# Minibinder variants against RNA polymerase sigma-70 factor

Target, from Sphingobacteriaceae: MQEISNDHLKRLWDQVCLHDDLKSFELLFYQLNRNLLIFCDTIIHNEAAAEELVSDLFVHVWNNRATLTHVLTPRSYLYGAVKNKSLNYLKQFSHLQLQVDLSDNVTVMDSTDPNTLLERKEFFAKIDSIIARLPTQTLLVFRLVKEDGMKYNEVAKLLHISPRTVQTHMRIAFQKISGLLKSFVDRDKARLSNKFYTLAGLISLFF

Starting minibinder: MNFDDLNDDDQDELGLAEYQVMVAILGVLIKQVFGGDPQAAKDNLAAKRDRFIEVYDRIAAYYAAQ

Folding the sequences together gives this model.
Amino acid sequence: MQEISNDHLKRLWDQVCLHDDLKSFELLFYQLNRNLLIFCDTIIHNEAAAEELVSDLFVHVWNNRATLTHVLTPRSYLYGAVKNKSLNYLKQFSHLQLQVDLSDNVTVMDSTDPNTLLERKEFFAKIDSIIARLPTQTLLVFRLVKEDGMKYNEVAKLLHISPRTVQTHMRIAFQKISGLLKSFVDRDKARLSNKFYTLAGLISLFF
Amino acid sequence: MNFDDLNDDDQDELGLAEYQVMVAILGVLIKQVFGGDPQAAKDNLAAKRDRFIEVYDRIAAYYAAQ
Repeated sequence: MQEISNDHLKRLWDQVCLHDDLKSFELLFYQLNRNLLIFCDTIIHNEAAAEELVSDLFVHVWNNRATLTHVLTPRSYLYGAVKNKSLNYLKQFSHLQLQVDLSDNVTVMDSTDPNTLLERKEFFAKIDSIIARLPTQTLLVFRLVKEDGMKYNEVAKLLHISPRTVQTHMRIAFQKISGLLKSFVDRDKARLSNKFYTLAGLISLFF
Repeated sequence: MNFDDLNDDDQDELGLAEYQVMVAILGVLIKQVFGGDPQAAKDNLAAKRDRFIEVYDRIAAYYAAQ
């Protein structure tokens, strides 16, 4: 997935806010809508509500664009706004959060195709399942860095955590994914036992 | 060297280099799972490792001189 730079987003933002440029607004929406929806849904676990909150945010931006010319970092502004809307949504349902945790489980997709054609698809479905089962804050950090291209300091500021905590969450996510990969290679033990040790050793040296 | 004590640019540069090593390691593992030739992925991992060491050593030397 191609990641749009903060400088490019600022140029689009300025066209919207200073020049009422509808095409630039459509590009902003097109570039950010999916990622903002994923971010919101990761917090509130309600896709329909996430669609409403993000849609309302973009409507608000357009309607109030004349007062938003001073925003220097549009990406951070939009993610902060979605975060605040998401947290306010959860406040309305705080006594129900335990029931929502069951929706964090992602069903591993089973292949219905012949055995030889979908092994790669089944493997990546399991990776996606591991990612979806990460603790909520770890998942948020991982998606912001990997999918949105945010720098560690940007994530730290957005989530009100230290940069070291961001680093720790990324290491946790990586350890979970690599653990799954190692389990697949362990099933072919005779072929890969020494190669496993080498890769595990490299991971340990850097983490 | 304490990651939180680095300035913002050094934190971002070191964090990115670390992330790229992690992704490169996953790339090698993925090739091994699917039975392909992992040599290109191993070469990429070596490059990312060397870059991380370069970044780490430069930053560590700067802060040791403070």

The site is mostly helical. The binder's N-terminal loop and the beginning of helix 1 meet a polar patch around the target's Asn153, Arg164 and Gln167. Helix 1 then crosses a hydrophobic surface running from Phe174 and Leu181 to Phe123 and Phe124. The binder has 66 residues, so any residue numbered above that is the target's.

Every structure and binding effect here is a computational prediction rather than a measurement. Each variant is built on, and compared with, the working design, meaning the best one so far.

## The N-terminal loop and the polar patch

The predicted effect of D4T with Q11I, judged against the starting design, is a reduction in binding. Asp4 originally hydrogen-bonds to the backbone of Arg164, while Gln11 hydrogen-bonds to Asn153 and rests on Pro163. The variant cannot be placed reliably. Isoleucine cannot supply glutamine's side-chain hydrogen bond, but either mutation could be responsible.

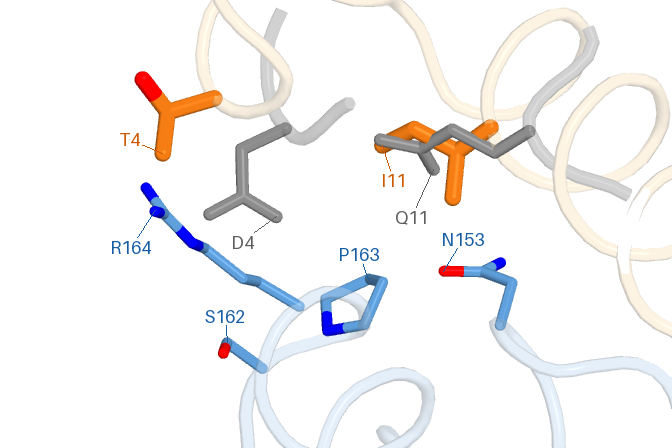
D4T and Q11I beside Asn153, Pro163 and Arg164, with old side chains gray, new ones orange and target residues blue. In every panel, a dashed line is a polar contact in that particular model; only those that persist from model to model count as bonds in the text.

Following D8A, the target is expected to be bound better. Asp8, early in helix 1, lies against Asn153 and forms a salt bridge with Lys157. Alanine keeps only the backbone hydrogen bond to Asn153. Nearby, Asp12 gains a hydrogen bond to the backbone of Tyr152, while Asp4 loses its bond to the backbone of Arg164. Alanine's preference for helices may outweigh the lost contacts. D8A joins the working design.

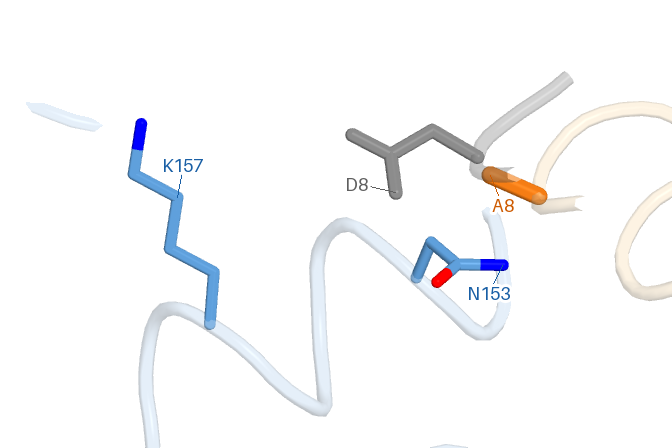
D8A beside the target's Asn153 and Lys157.

D4P leaves the binder's modelled hold far looser. Asp4 now sits against Arg164 and pairs with its charge, whereas the proline variant has no dependable pose. Proline removes the charge and restricts the loop's backbone, and either could matter.

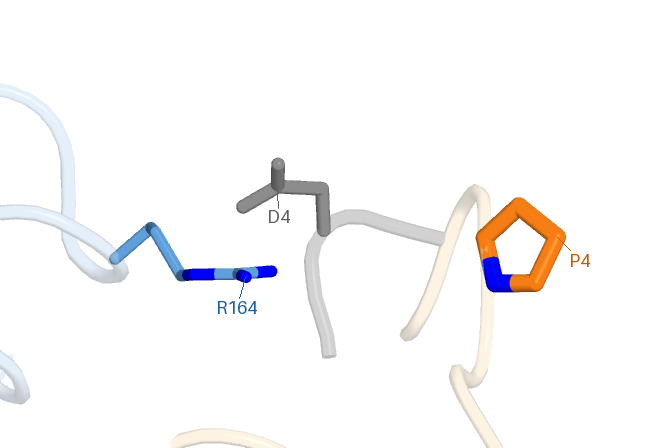
D4P near Arg164, laid onto the earlier design's pose.

## Helix 1, the following loop and helix 2

The computed interaction of the variant with V21D and F34L loses a great deal of strength. Val21, midway along helix 1, only grazes Leu199, while Phe34 at the helix end nestles against Arg120, Phe123 and Phe124. Without a trustworthy pose, the cost of the new charge cannot be separated from that of losing the ring.

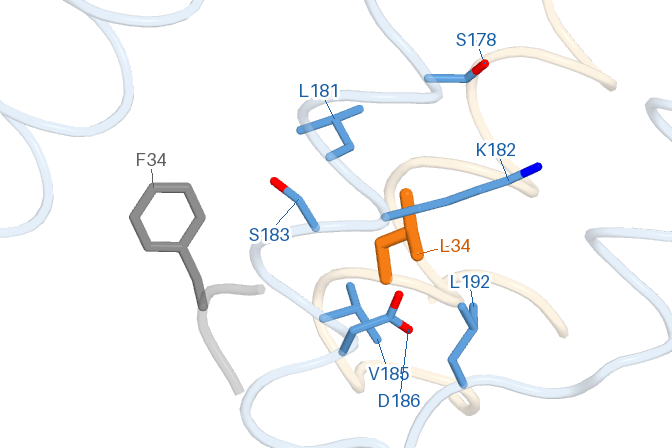
F34L laid onto the earlier design's pose, with target residues including Leu181, Lys182 and Val185.

G35Y makes predicted binding about the same. Gly35, in the loop after helix 1, has no lasting contact with the target. Tyrosine reaches Asp188, but Asp12 loses its hydrogen bond to the backbone of Tyr152. The added contact brings no clear net benefit, and glycine stays.

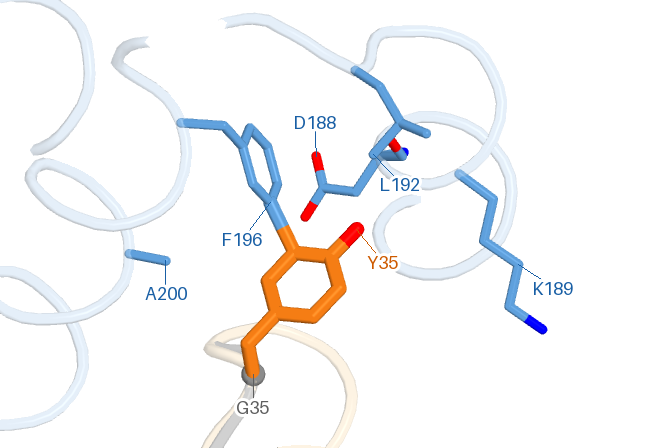
G35Y near Asp188, Lys189 and Leu192, with the old binder laid onto the new pose.

V23D with F34L appears beneficial to modelled binding. Val23 makes no steady contact, but aspartate here forms a salt bridge with Lys146 and touches Phe174. Leu34 retains only Phe123 among the ring's former partners. Tyr19 also picks up Phe174, and Met22 picks up Met170. The salt bridge is a plausible source of the gain, though it is not tested alone. Since leucine is tolerated here, suspicion for the earlier loss falls on V21D. Both V23D and F34L are carried forward.

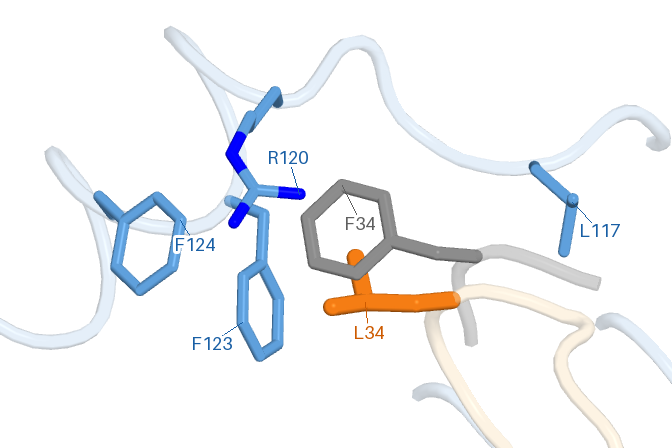
F34L beside Arg120, Phe123 and Phe124.

The effect of G35V with L45I is a large reduction in predicted binding. Val35, like glycine, stays free of the target, while Ile45 in helix 2 turns a glancing contact with Leu202 into proper packing. Met22 loses Arg171 and Asp23 loses Phe174, although other contacts form. The contacts hardly explain so large a drop. Beta-branched side chains may suit the loop or the helix poorly.

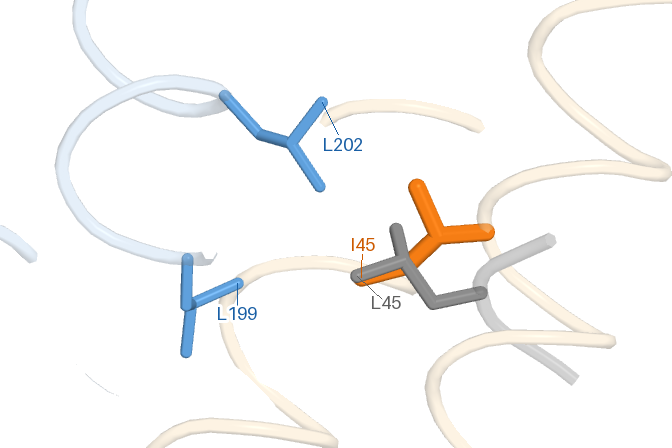
L45I beside Leu199 and Leu202.

Following I25T, L26V and G36D, the target is predicted to be bound far better. Thr25 gives up isoleucine's contact with Leu202. Val26 keeps Phe174 and Ile177 and trades Ser178 for Leu181. In the loop, Asp36 forms a salt bridge with Arg120 where glycine had no partner. The binder shifts, bringing Ile30 onto Phe124 and restoring the salt bridge from Asp4 to Arg164, which had lapsed with V23D and F34L. Better charge pairing and a snugger fit may both contribute, but no mutation can be credited alone. All three enter the working design.

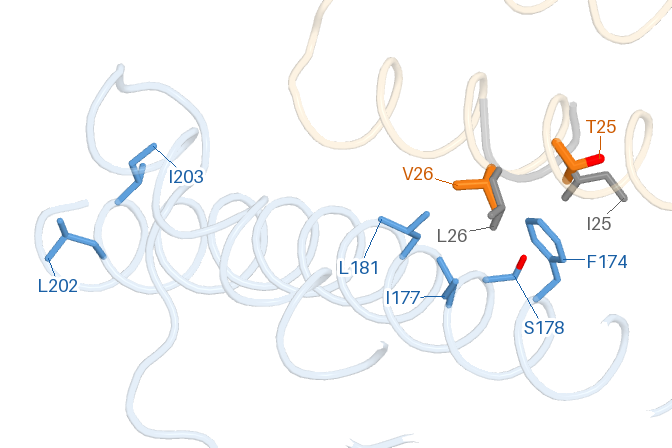
L26V and I25T with Phe174, Ile177, Leu181 and Leu202.

## The target-facing side of helix 1

With E18L, the expected hold on the target is far looser. Glu18 hydrogen-bonds to Gln167 and forms a salt bridge with Arg171. Leucine can do neither, which probably explains why the variant finds no convincing placement.

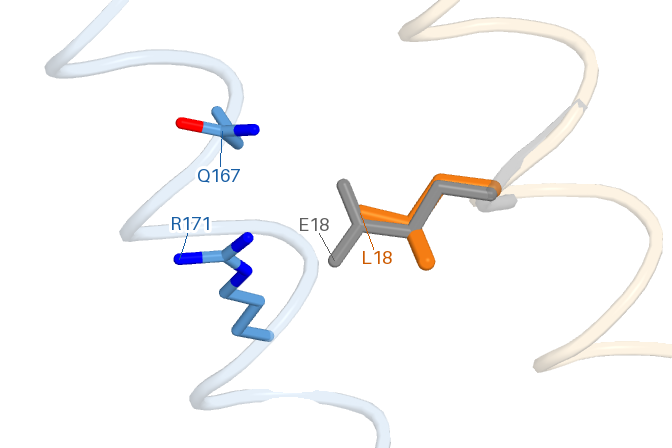
E18L near Gln167 and Arg171, laid onto the earlier design's pose.

The modelled interaction of the M22Y variant loses strength against the working design. Met22 fits among Met170, Arg171 and Phe174. Tyrosine keeps the latter two but loses Met170, suggesting that a flexible chain follows this surface better than a rigid ring.

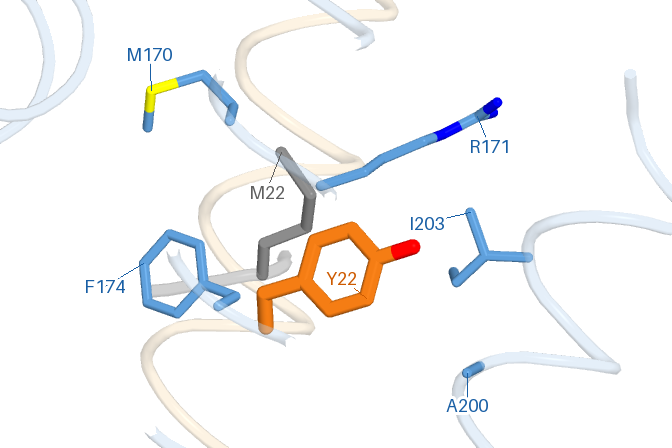
M22Y among Met170, Arg171 and Phe174.

F3E, V26F and V33Y together make computed binding much weaker. In the working design, Phe3 in the N-terminal loop covers Pro163, Arg164 and Gln167. Val26 sits against Phe174, Ile177 and Leu181, and Val33 against Phe123, Leu181 and Phe184. The variant's pose is uncertain. Losing the loop's ring or crowding either valine site could account for the result.

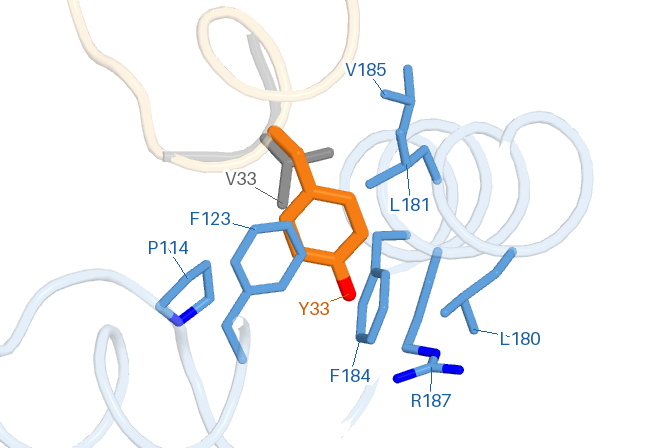
V33Y near Phe123, Leu181 and Phe184, laid onto the earlier design's pose.

E18D appears strongly detrimental to predicted binding. Aspartate preserves the salt bridge with Arg171 but loses the hydrogen bond to Gln167. Taken with E18L, this suggests that position 18 needs both the acid and glutamate's extra methylene of reach.

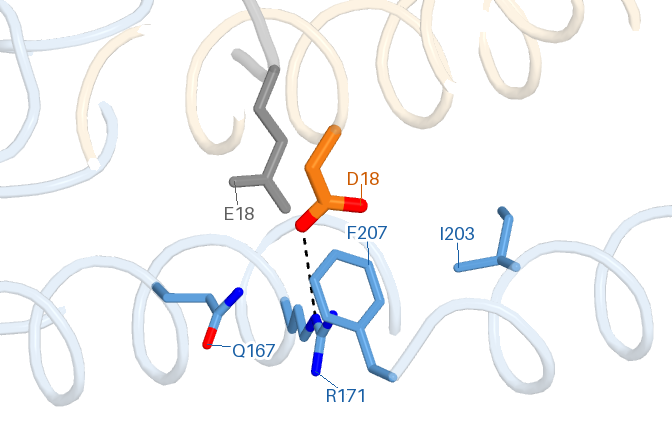
E18D beside Gln167 and Arg171.

## The ends of the interface

The computed effect of L34S is a large reduction in binding. In the current pose, Leu34 lies against Arg120, Phe123 and Phe124, and its backbone hydrogen-bonds to Arg120. Serine merely brushes Arg120, and is presumably too small and polar to cover the aromatic pair.

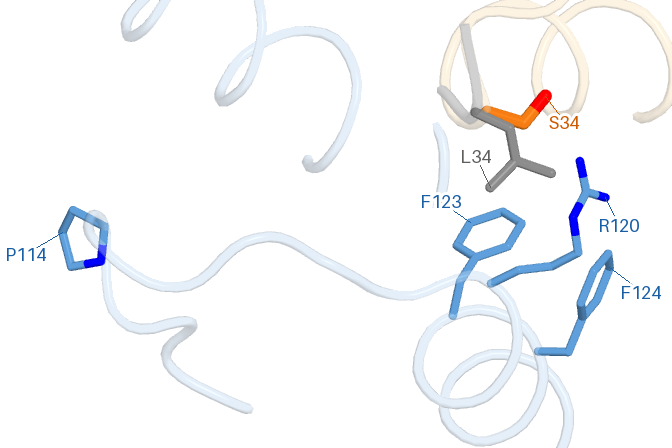
L34S beside Arg120, Phe123 and Phe124.

Following D4E and L34Y, the target is expected to be bound worse. Glu4 keeps the charge but loses the salt bridge, making only faint contact with Arg164. Tyr34 exchanges leucine's packing and backbone hydrogen bond for a light touch on Phe123. Both replacements may be too long for their sites, though their shares of the loss are unknown.

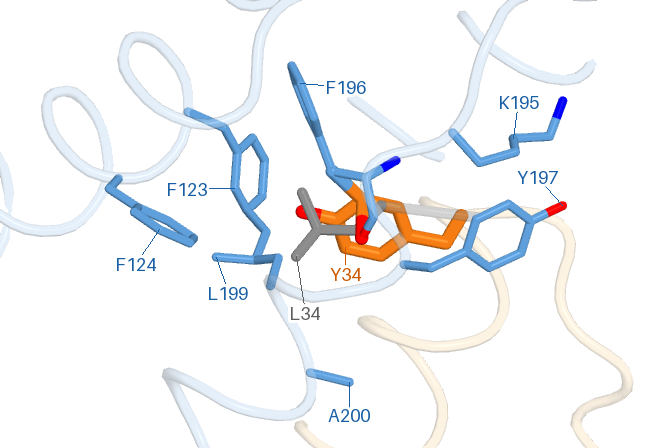
L34Y with Phe123, Phe124 and Phe196.

## The middle of helix 1 and its flanks

V21E leaves the predicted hold far looser. Neither valine nor glutamate steadily contacts the target here, yet the binder moves: Val26 loses Leu181, Ile30 loses Phe124, and Leu34 no longer packs against Arg120. Together with the V21D variant, this suggests that an acid at position 21 unsettles the helix's seating, although no direct contact shows why.

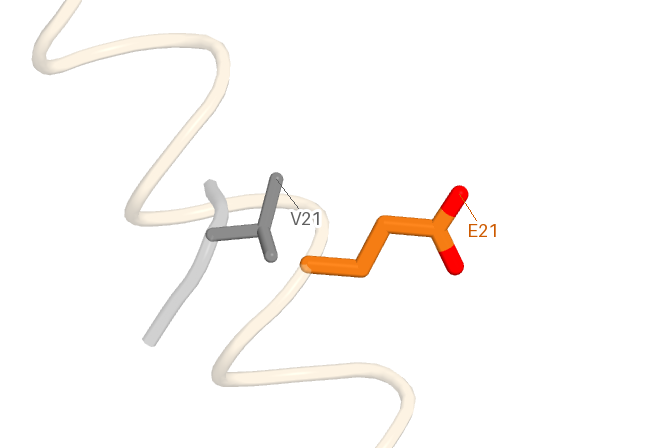
V21E, with no target residue close enough to be drawn.

The modelled interaction of the variant with E18Y, D23N and I30T loses much of its strength. The mutations remove the acids paired with Arg171 and Lys146, and put a smaller, polar residue where Ile30 meets Phe124, Ile127 and Leu181. No reliable pose emerges, and any of the three could be costly.

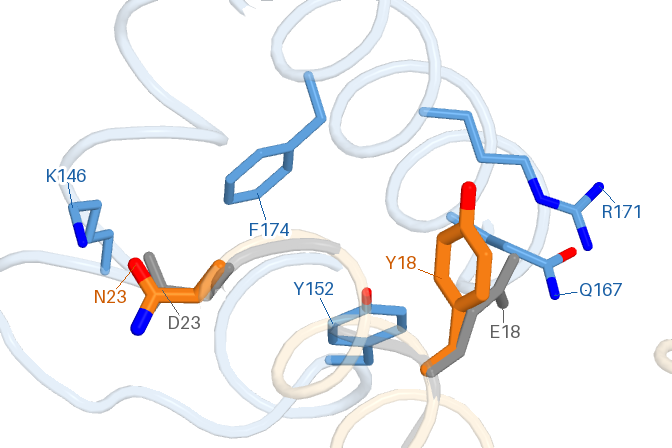
E18Y and D23N near Lys146, Gln167 and Arg171, laid onto the earlier design's pose.

Q20F makes essentially no difference to predicted binding. Neither glutamine nor phenylalanine keeps a contact with the target, so the ring seems to have nothing to bury itself against. Gln20 stays.

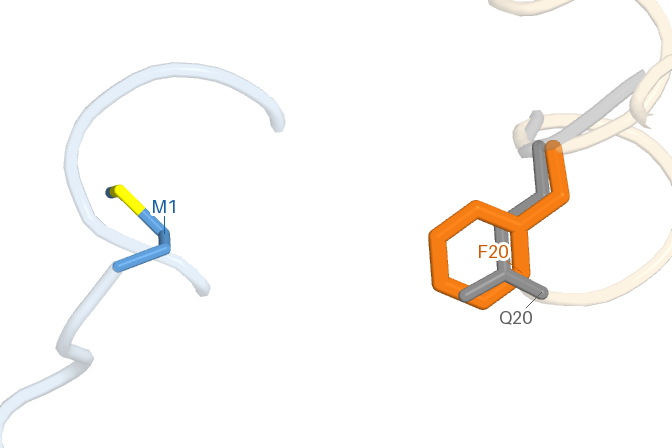
Q20F with the target's Met1.

## The interface as a whole

The best design overall carries D8A, V23D, I25T, L26V, F34L and G36D. Its interface is modelled with confidence, and it is predicted to bind far better than the start.

Final sequence: MNFDDLNADDQDELGLAEYQVMDATVGVLIKQVLGDDPQAAKDNLAAKRDRFIEVYDRIAAYYAAQ

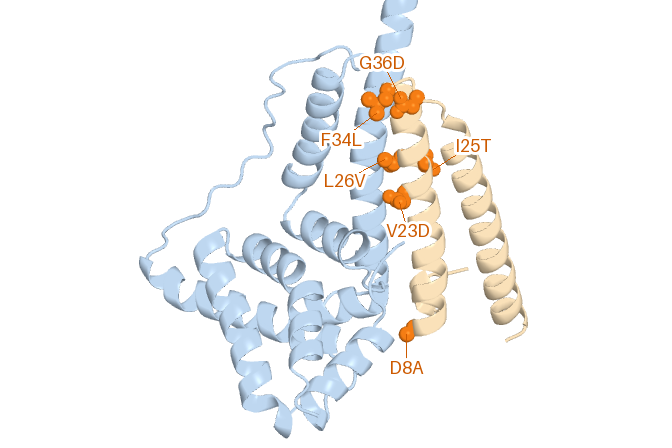
The final complex, with the target pale blue, the binder pale orange and side chains that differ from the start as orange spheres.

The predictions favor a helix with a compact hydrophobic face, bordered by acids that meet the target's basic residues: Asp4 with Arg164, Glu18 with Arg171, Asp23 with Lys146, and Asp36 with Arg120. Length matters as well as charge, most clearly at Glu18, which also reaches Gln167. At the polar patch, Gln11 and Asp12 hydrogen-bond to Asn153, Phe3 covers Pro163, and alanine is preferred to aspartate at position 8.

Along the hydrophobic surface, the favored design uses Tyr19, flexible Met22, and aliphatic Val26, Leu29, Ile30, Val33 and Leu34. Aromatics at positions 20 and 35 add little. The predictions argue against proline at 4, leucine or aspartate at 18, an acid at 21, tyrosine at 22 and serine at 34. Large rings at 26 and 33 also look risky, though that evidence comes only from a combined variant.